The target is a PAS domain-containing protein from Bacillales.

Target sequence: MQLELRAFLLLTDAVMITDEDGVILDVNSVYVTKTGFSREHMVGQPARLLMDTHWRGNQTWSGVAKLMKANQEVWDAQVTITSVHLDDSLFYISIFNDEIS

Starting nanobody, numbered sequentially along the chain: QVQLVETGGGLVQPGGSLRLSCAASGFTLSNYGIGWARQVPGKGLEWVSYIQSNGNTFYQSSVKGRFTISRDNAKSTVYLQMNSLKPEDTAVYYCARDRDEGYFFIGLDGMDYWGQGTQVTVSS

Predicted structure:
Amino acid sequence: MQLELRAFLLLTDAVMITDEDGVILDVNSVYVTKTGFSREHMVGQPARLLMDTHWRGNQTWSGVAKLMKANQEVWDAQVTITSVHLDDSLFYISIFNDEIS
Amino acid sequence: QVQLVETGGGLVQPGGSLRLSCAASGFTLSNYGIGWARQVPGKGLEWVSYIQSNGNTFYQSSVKGRFTISRDNAKSTVYLQMNSLKPEDTAVYYCARDRDEGYFFIGLDGMDYWGQGTQVTVSS
């Protein structure tokens, strides 16, 4: 994974990085703590949040998503998804925060 | 009661084709996403393909271009057309129901009901 993408993993928010097909390349420790999924469980798996083709190719998408944790509890997360082009490859960076009710 | 039943597996030579069927009962298929997964002996379940209730389709990279998932809601059936089969496609194939498309899951974690599986063997 590109060094430039690794900087997003240092954010204090929960972060997930995928390729252009929505396959998980990495997550940070905040994401692991929030969801209960190990990094090893997630890397190589599709993130179904990223399977909606209507927003692909956009620079940024924001919204609320209902994410299922490993313990089967639902996390209502504020999600920002942005695309990053590096060396002719497309990546998606998803940043997750708690929903403000 | 919710049931999913896979049929259509069998023995086929490399380069051949098979069509798997996933017959659904006990729920309204048109309201649910359905996935296919496979299990190679000695390995865990591997996601293969997924079809949303709206008909959008998704594929694992190793099968993209060779496999086609489809749904026939009137017959309460989901299909997996498998073309250009390779020995590494040998596995037990399962269909599974996505418990709720409104919740975003990782891989197979959202599947609540599974079929019993159908064996696909690709061998010369």

Nothing here has been tested in an assay; all structures and effects on binding are a model's predictions.

## Glycine at 109

What does D109G do in the nanobody's CDR3 loop? It gives a poorer predicted binder than the starting design. Asp109 rests against the target's Phe37, and glycine removes that side chain. The model cannot place the variant reliably, so its contacts are unknown.

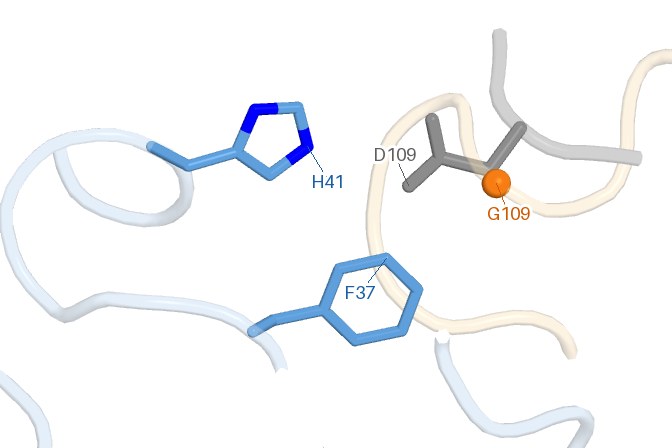
D109G beside target Phe37 and His41, with the old side chain in gray, the new in orange and target residues in blue. These views use one predicted model apiece and draw its polar contacts as dashes; the text follows the consensus of the predictions, so the two can differ.

## Valine at 105

How does F105V, also in CDR3, fare? This design is expected to be a weaker binder. Phe105 lies against the target's Arg48 and Met68 and shares a backbone hydrogen bond with Arg48. Valine may be too short to cover that surface, though its placement is uncertain.

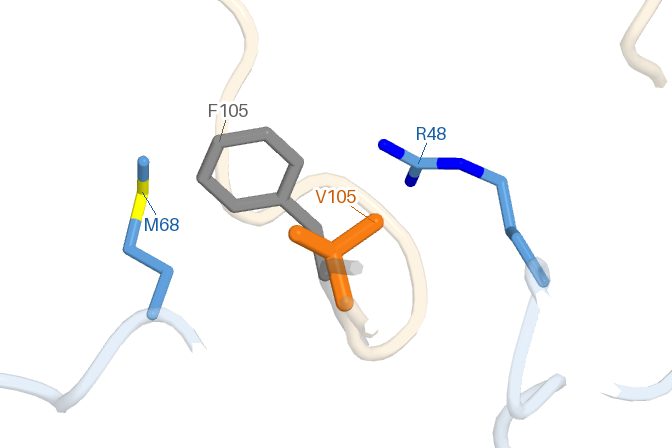
F105V with target Arg48 and Met68.

## Aspartate at 111

What happens when M111D adds an acid to CDR3? The result is a poorer predicted binder. Met111 only grazes the target's Arg48. Aspartate could in principle pair with that arginine, but no dependable complex emerges to support the idea.

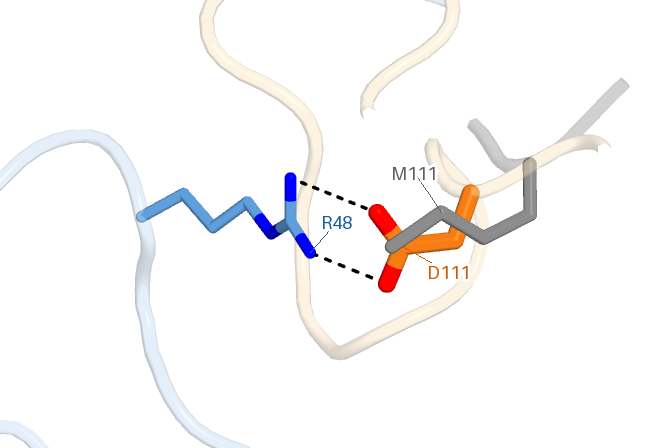
M111D near target Arg48.

## Alanine at 110

And G110A, one step back along the loop? A weaker binder is expected. Gly110 has only marginal contact with the target's Arg48, and the variant has no clear docking position. The loop may need glycine's small size or backbone freedom here.

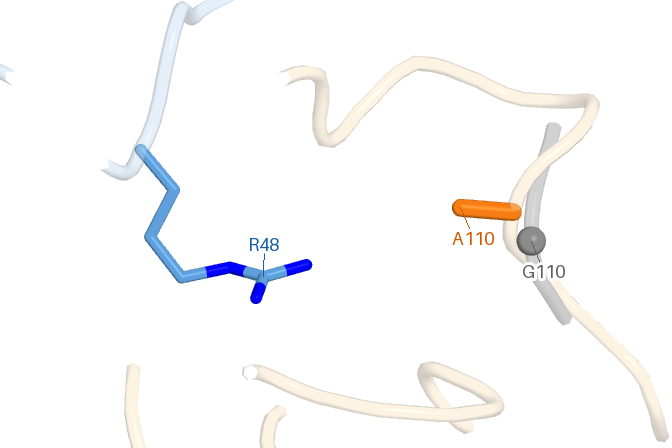
G110A alongside target Arg48.

## Threonine at 104

What comes of the CDR3 substitution F104T? It makes a poorer predicted binder. Phe104 nestles against the target's Leu49 and Ala65, while its backbone hydrogen-bonds to those of Lys66 and Met68. The variant cannot be positioned with confidence; small, polar threonine is probably a poor stand-in for the hydrophobic ring.

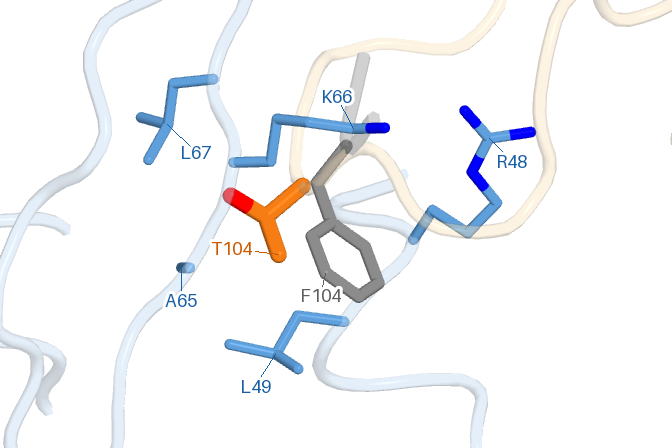
F104T among target Arg48, Leu49, Ala65, Lys66 and Leu67.

## Threonine at 50

Over in CDR2, what does Y50T bring? The design is expected to be a much weaker binder. Tyr50 merely brushes the target's Arg48, and the threonine version yields no trustworthy arrangement. So light a contact does not explain so large a loss.

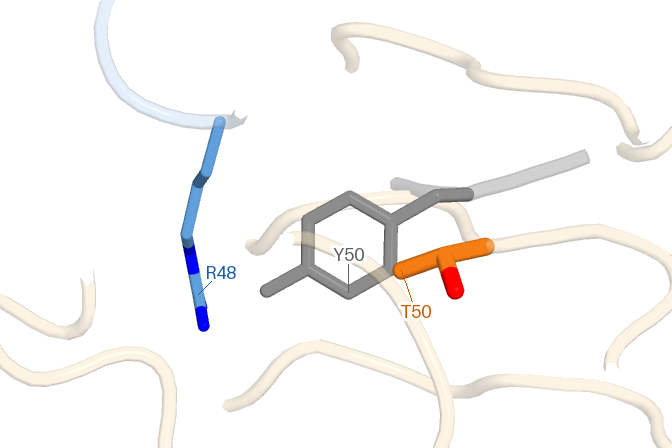
Y50T near target Arg48.

## Glutamine at 111

How does M111Q, an uncharged substitution in CDR3, compare with the starting design? It is a far poorer predicted binder, and the start remains the incumbent. The variant's binding mode is unresolved, and methionine's faint contact with the target's Arg48 explains little. Since both polar replacements lose, hydrophobic Met111 may help support the loop itself.

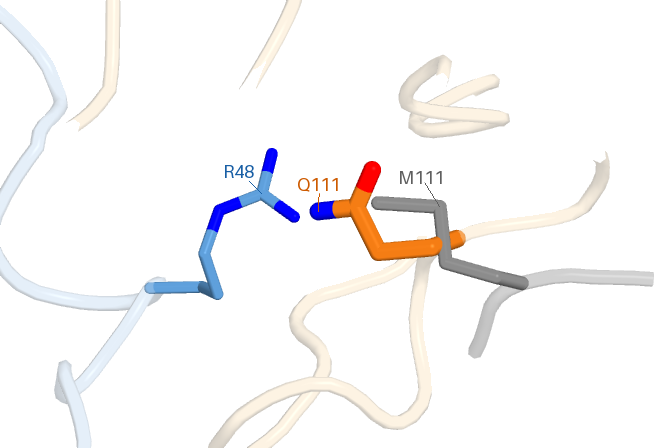
M111Q with target Arg48.

## Valine at 106

What if I106V trims one carbon from CDR3? This is a far better predicted binder, and it becomes the incumbent. Ile106 touches the target's Ile24, Met42, Gln45 and Ala47; valine keeps all but Ala47.

Elsewhere, the nanobody's Gln52 and Glu101 now meet target Leu50, and its Asn54 reaches target Thr53, while its Phe58 leaves target Met51. The smaller hydrophobic side chain plausibly lets the nanobody settle differently, bringing other residues within reach.

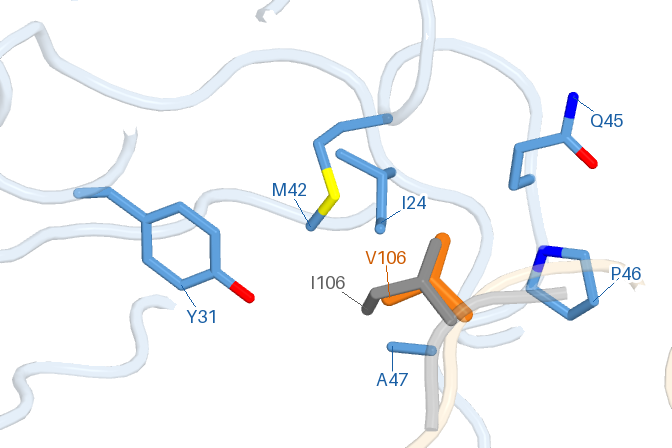
I106V among target Ile24, Tyr31, Met42, Gln45, Pro46 and Ala47.

## Valine at 109

With Val106 carried forward, what does D109V do? It yields a far poorer predicted binder. In the incumbent, Asp109 hydrogen-bonds to the target's His41 and, through its backbone, to Arg48. The variant's contacts are uncertain, but neither valine nor glycine offers a side-chain hydrogen bond, which suggests that aspartate's polar group matters.

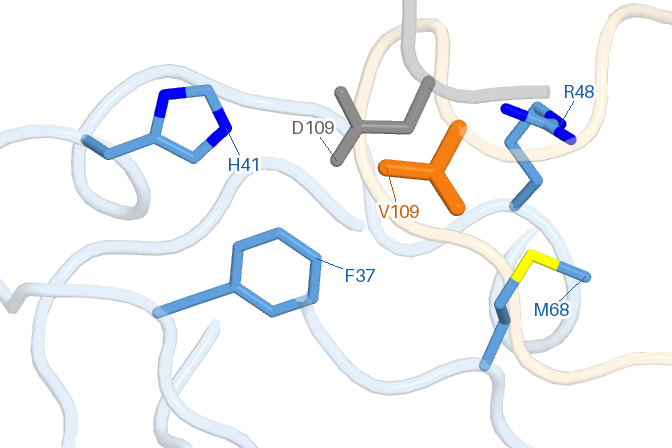
D109V with target Phe37, His41, Arg48 and Met68.

## Asparagine at 52

How does Q52N, a shorter amide in CDR2, turn out? A much weaker binder is expected. Gln52 leans on the target's Leu50, whereas asparagine just skims Met51. The nanobody's Glu101 also loses Leu50, and its Asn54 loses both target Thr53 and a hydrogen bond to the Met51 backbone. Nanobody Tyr50 and Phe58 pick up Met51, apparently without compensating. Glutamine's reach seems to hold this patch together.

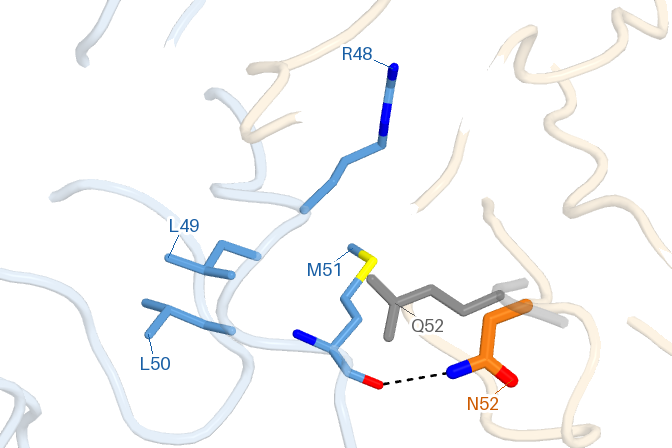
Q52N beside target Arg48, Leu49, Leu50 and Met51.

## Tyrosine at 57

What about T57Y, which adds a ring to CDR2? The design is a better predicted binder and takes over as the incumbent. Thr57 grazes the target's Arg56, while tyrosine makes no lasting target contact. Nanobody Phe104 regains its backbone hydrogen bond with target Met68, and nanobody Asn54 loses target Thr53. The benefit may be indirect; the tyrosine's own contacts do not explain it.

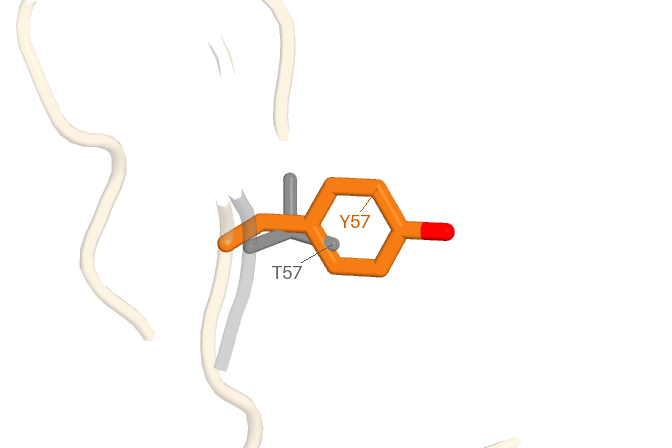
T57Y, with no target residue close enough to draw.

## Aspartate at 59

With Val106 and Tyr57 in place, what follows from Y59D in CDR2? It is expected to be a much weaker binder. Tyr59 hardly reaches the target's Val23, and the variant has no reliable fit, leaving the size of the loss unexplained.

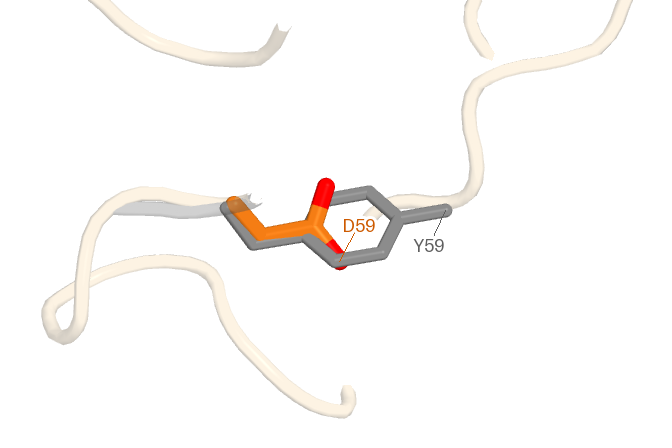
The Y59D variant laid onto the earlier design's pose, with no target residue close enough to draw.

## Proline at 107

How does CDR3 respond to G107P? The outcome is a far poorer predicted binder. The Gly107 backbone hydrogen-bonds to the target's Pro46 backbone and to Arg48. No convincing complex is found with proline, whose ring probably restricts the backbone geometry those bonds need.

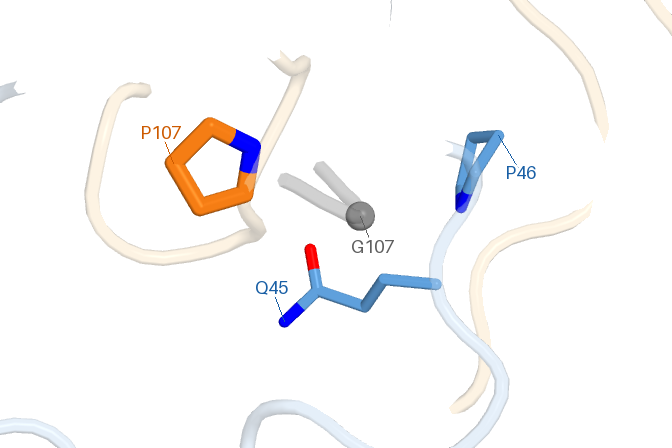
G107P next to target Gln45 and Pro46.

## Asparagine at 105

What does F105N make of the incumbent? A far poorer predicted binder. Asparagine keeps the backbone hydrogen bond with the target's Arg48 but gives up the ring's packing against Arg48 and Met68. Neighbouring Phe104 in CDR3 also loses its backbone bond to Met68. Backbone pairing alone appears insufficient here.

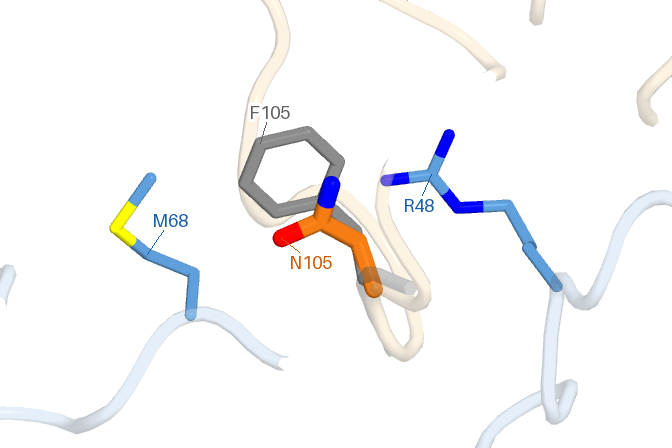
F105N with target Arg48 and Met68.

## Aspartate at 50

Where does Y50D in CDR2 lead? This design is expected to be a much weaker binder. In the incumbent, Tyr50 presses against the target's Arg48. Aspartate finds no steady partner despite its complementary charge, and the nanobody docks differently. Together with Y50T, this suggests that the ring helps set the binding orientation.

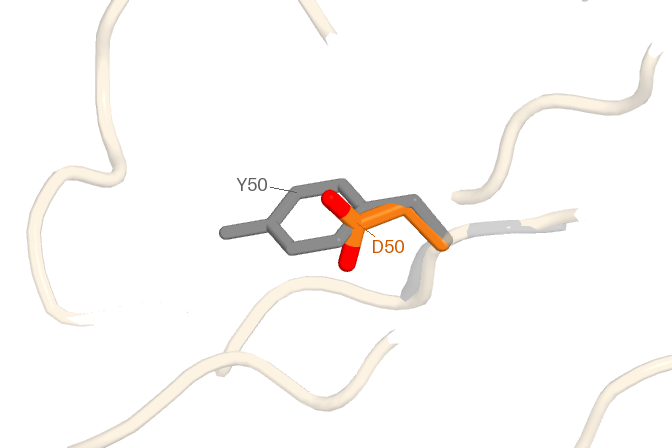
Y50D, with the old binder laid onto the new pose and no target residue close enough to draw.

## Isoleucine at 107

What is the effect of G107I in CDR3? It produces a far poorer predicted binder. Glycine's backbone bonds to the target's Pro46 and Arg48 cannot be confirmed in the uncertain new complex. With both proline and isoleucine losing, this position probably needs glycine's compactness or flexibility.

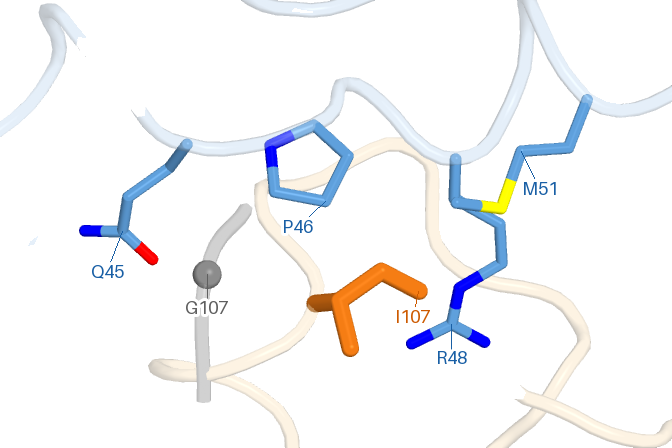
G107I among target Gln45, Pro46, Arg48 and Met51.

## Aspartate at 105

How does F105D, an acid in place of a CDR3 ring, perform? A much weaker binder is expected. Aspartate keeps the backbone bond to the target's Arg48 and adds a salt bridge, but the packing against Arg48 and Met68 disappears. Nanobody Phe58 also loses target Gly22 and Pro46, and nanobody Phe104 loses Arg48. Taken with valine and asparagine, this implies that a broad hydrophobic face is worth more here than a charge pair.

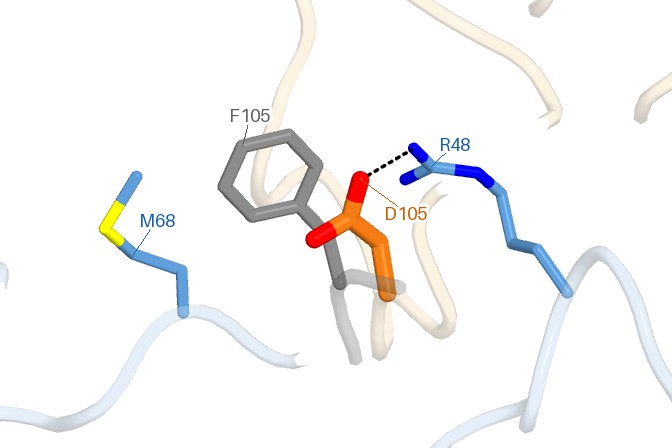
F105D beside target Arg48 and Met68.

## What the target wants

The best design overall is I106V/T57Y, a far better predicted binder than the start, with a confidently modelled interface.

Its sequence: QVQLVETGGGLVQPGGSLRLSCAASGFTLSNYGIGWARQVPGKGLEWVSYIQSNGNYFYQSSVKGRFTISRDNAKSTVYLQMNSLKPEDTAVYYCARDRDEGYFFVGLDGMDYWGQGTQVTVSS

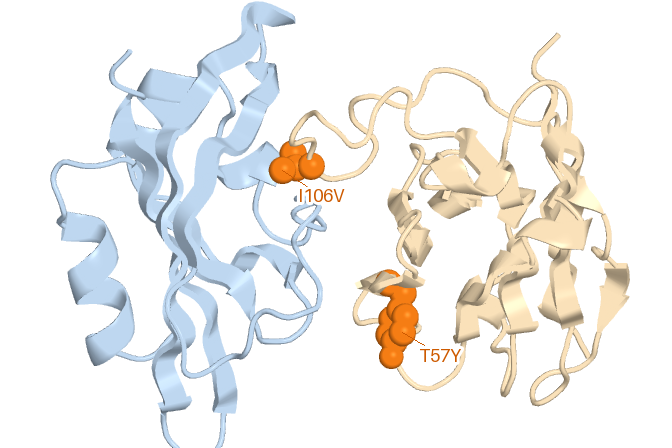
The whole final complex, with the target in pale blue, the binder in pale orange and the side chains that differ from the start as orange spheres.

The predictions favor an interface carried by CDR3, whose backbone hydrogen-bonds to the target's Pro46, Arg48, Lys66 and Met68. In that loop they favor aromatic rings at 104 and 105, valine over isoleucine at 106, glycine at 107 and 110, aspartate at 109 facing target His41, and methionine over polar residues at 111.

In CDR2, they favor Tyr50 against target Arg48, the longer amide Gln52 against target Leu50, and tyrosines at 57 and 59 for less clear reasons. The nanobody's Trp47 and Tyr103 add modelled packing, and its Lys64 and Asp98 form salt bridges with target Asp21 and Arg48 respectively, though no design varies these positions.

The predictions argue against replacing the glycines at 107 and 110, and against trading aromatic or hydrophobic side chains around the target's Arg48 for smaller or polar ones, even when a salt bridge is on offer.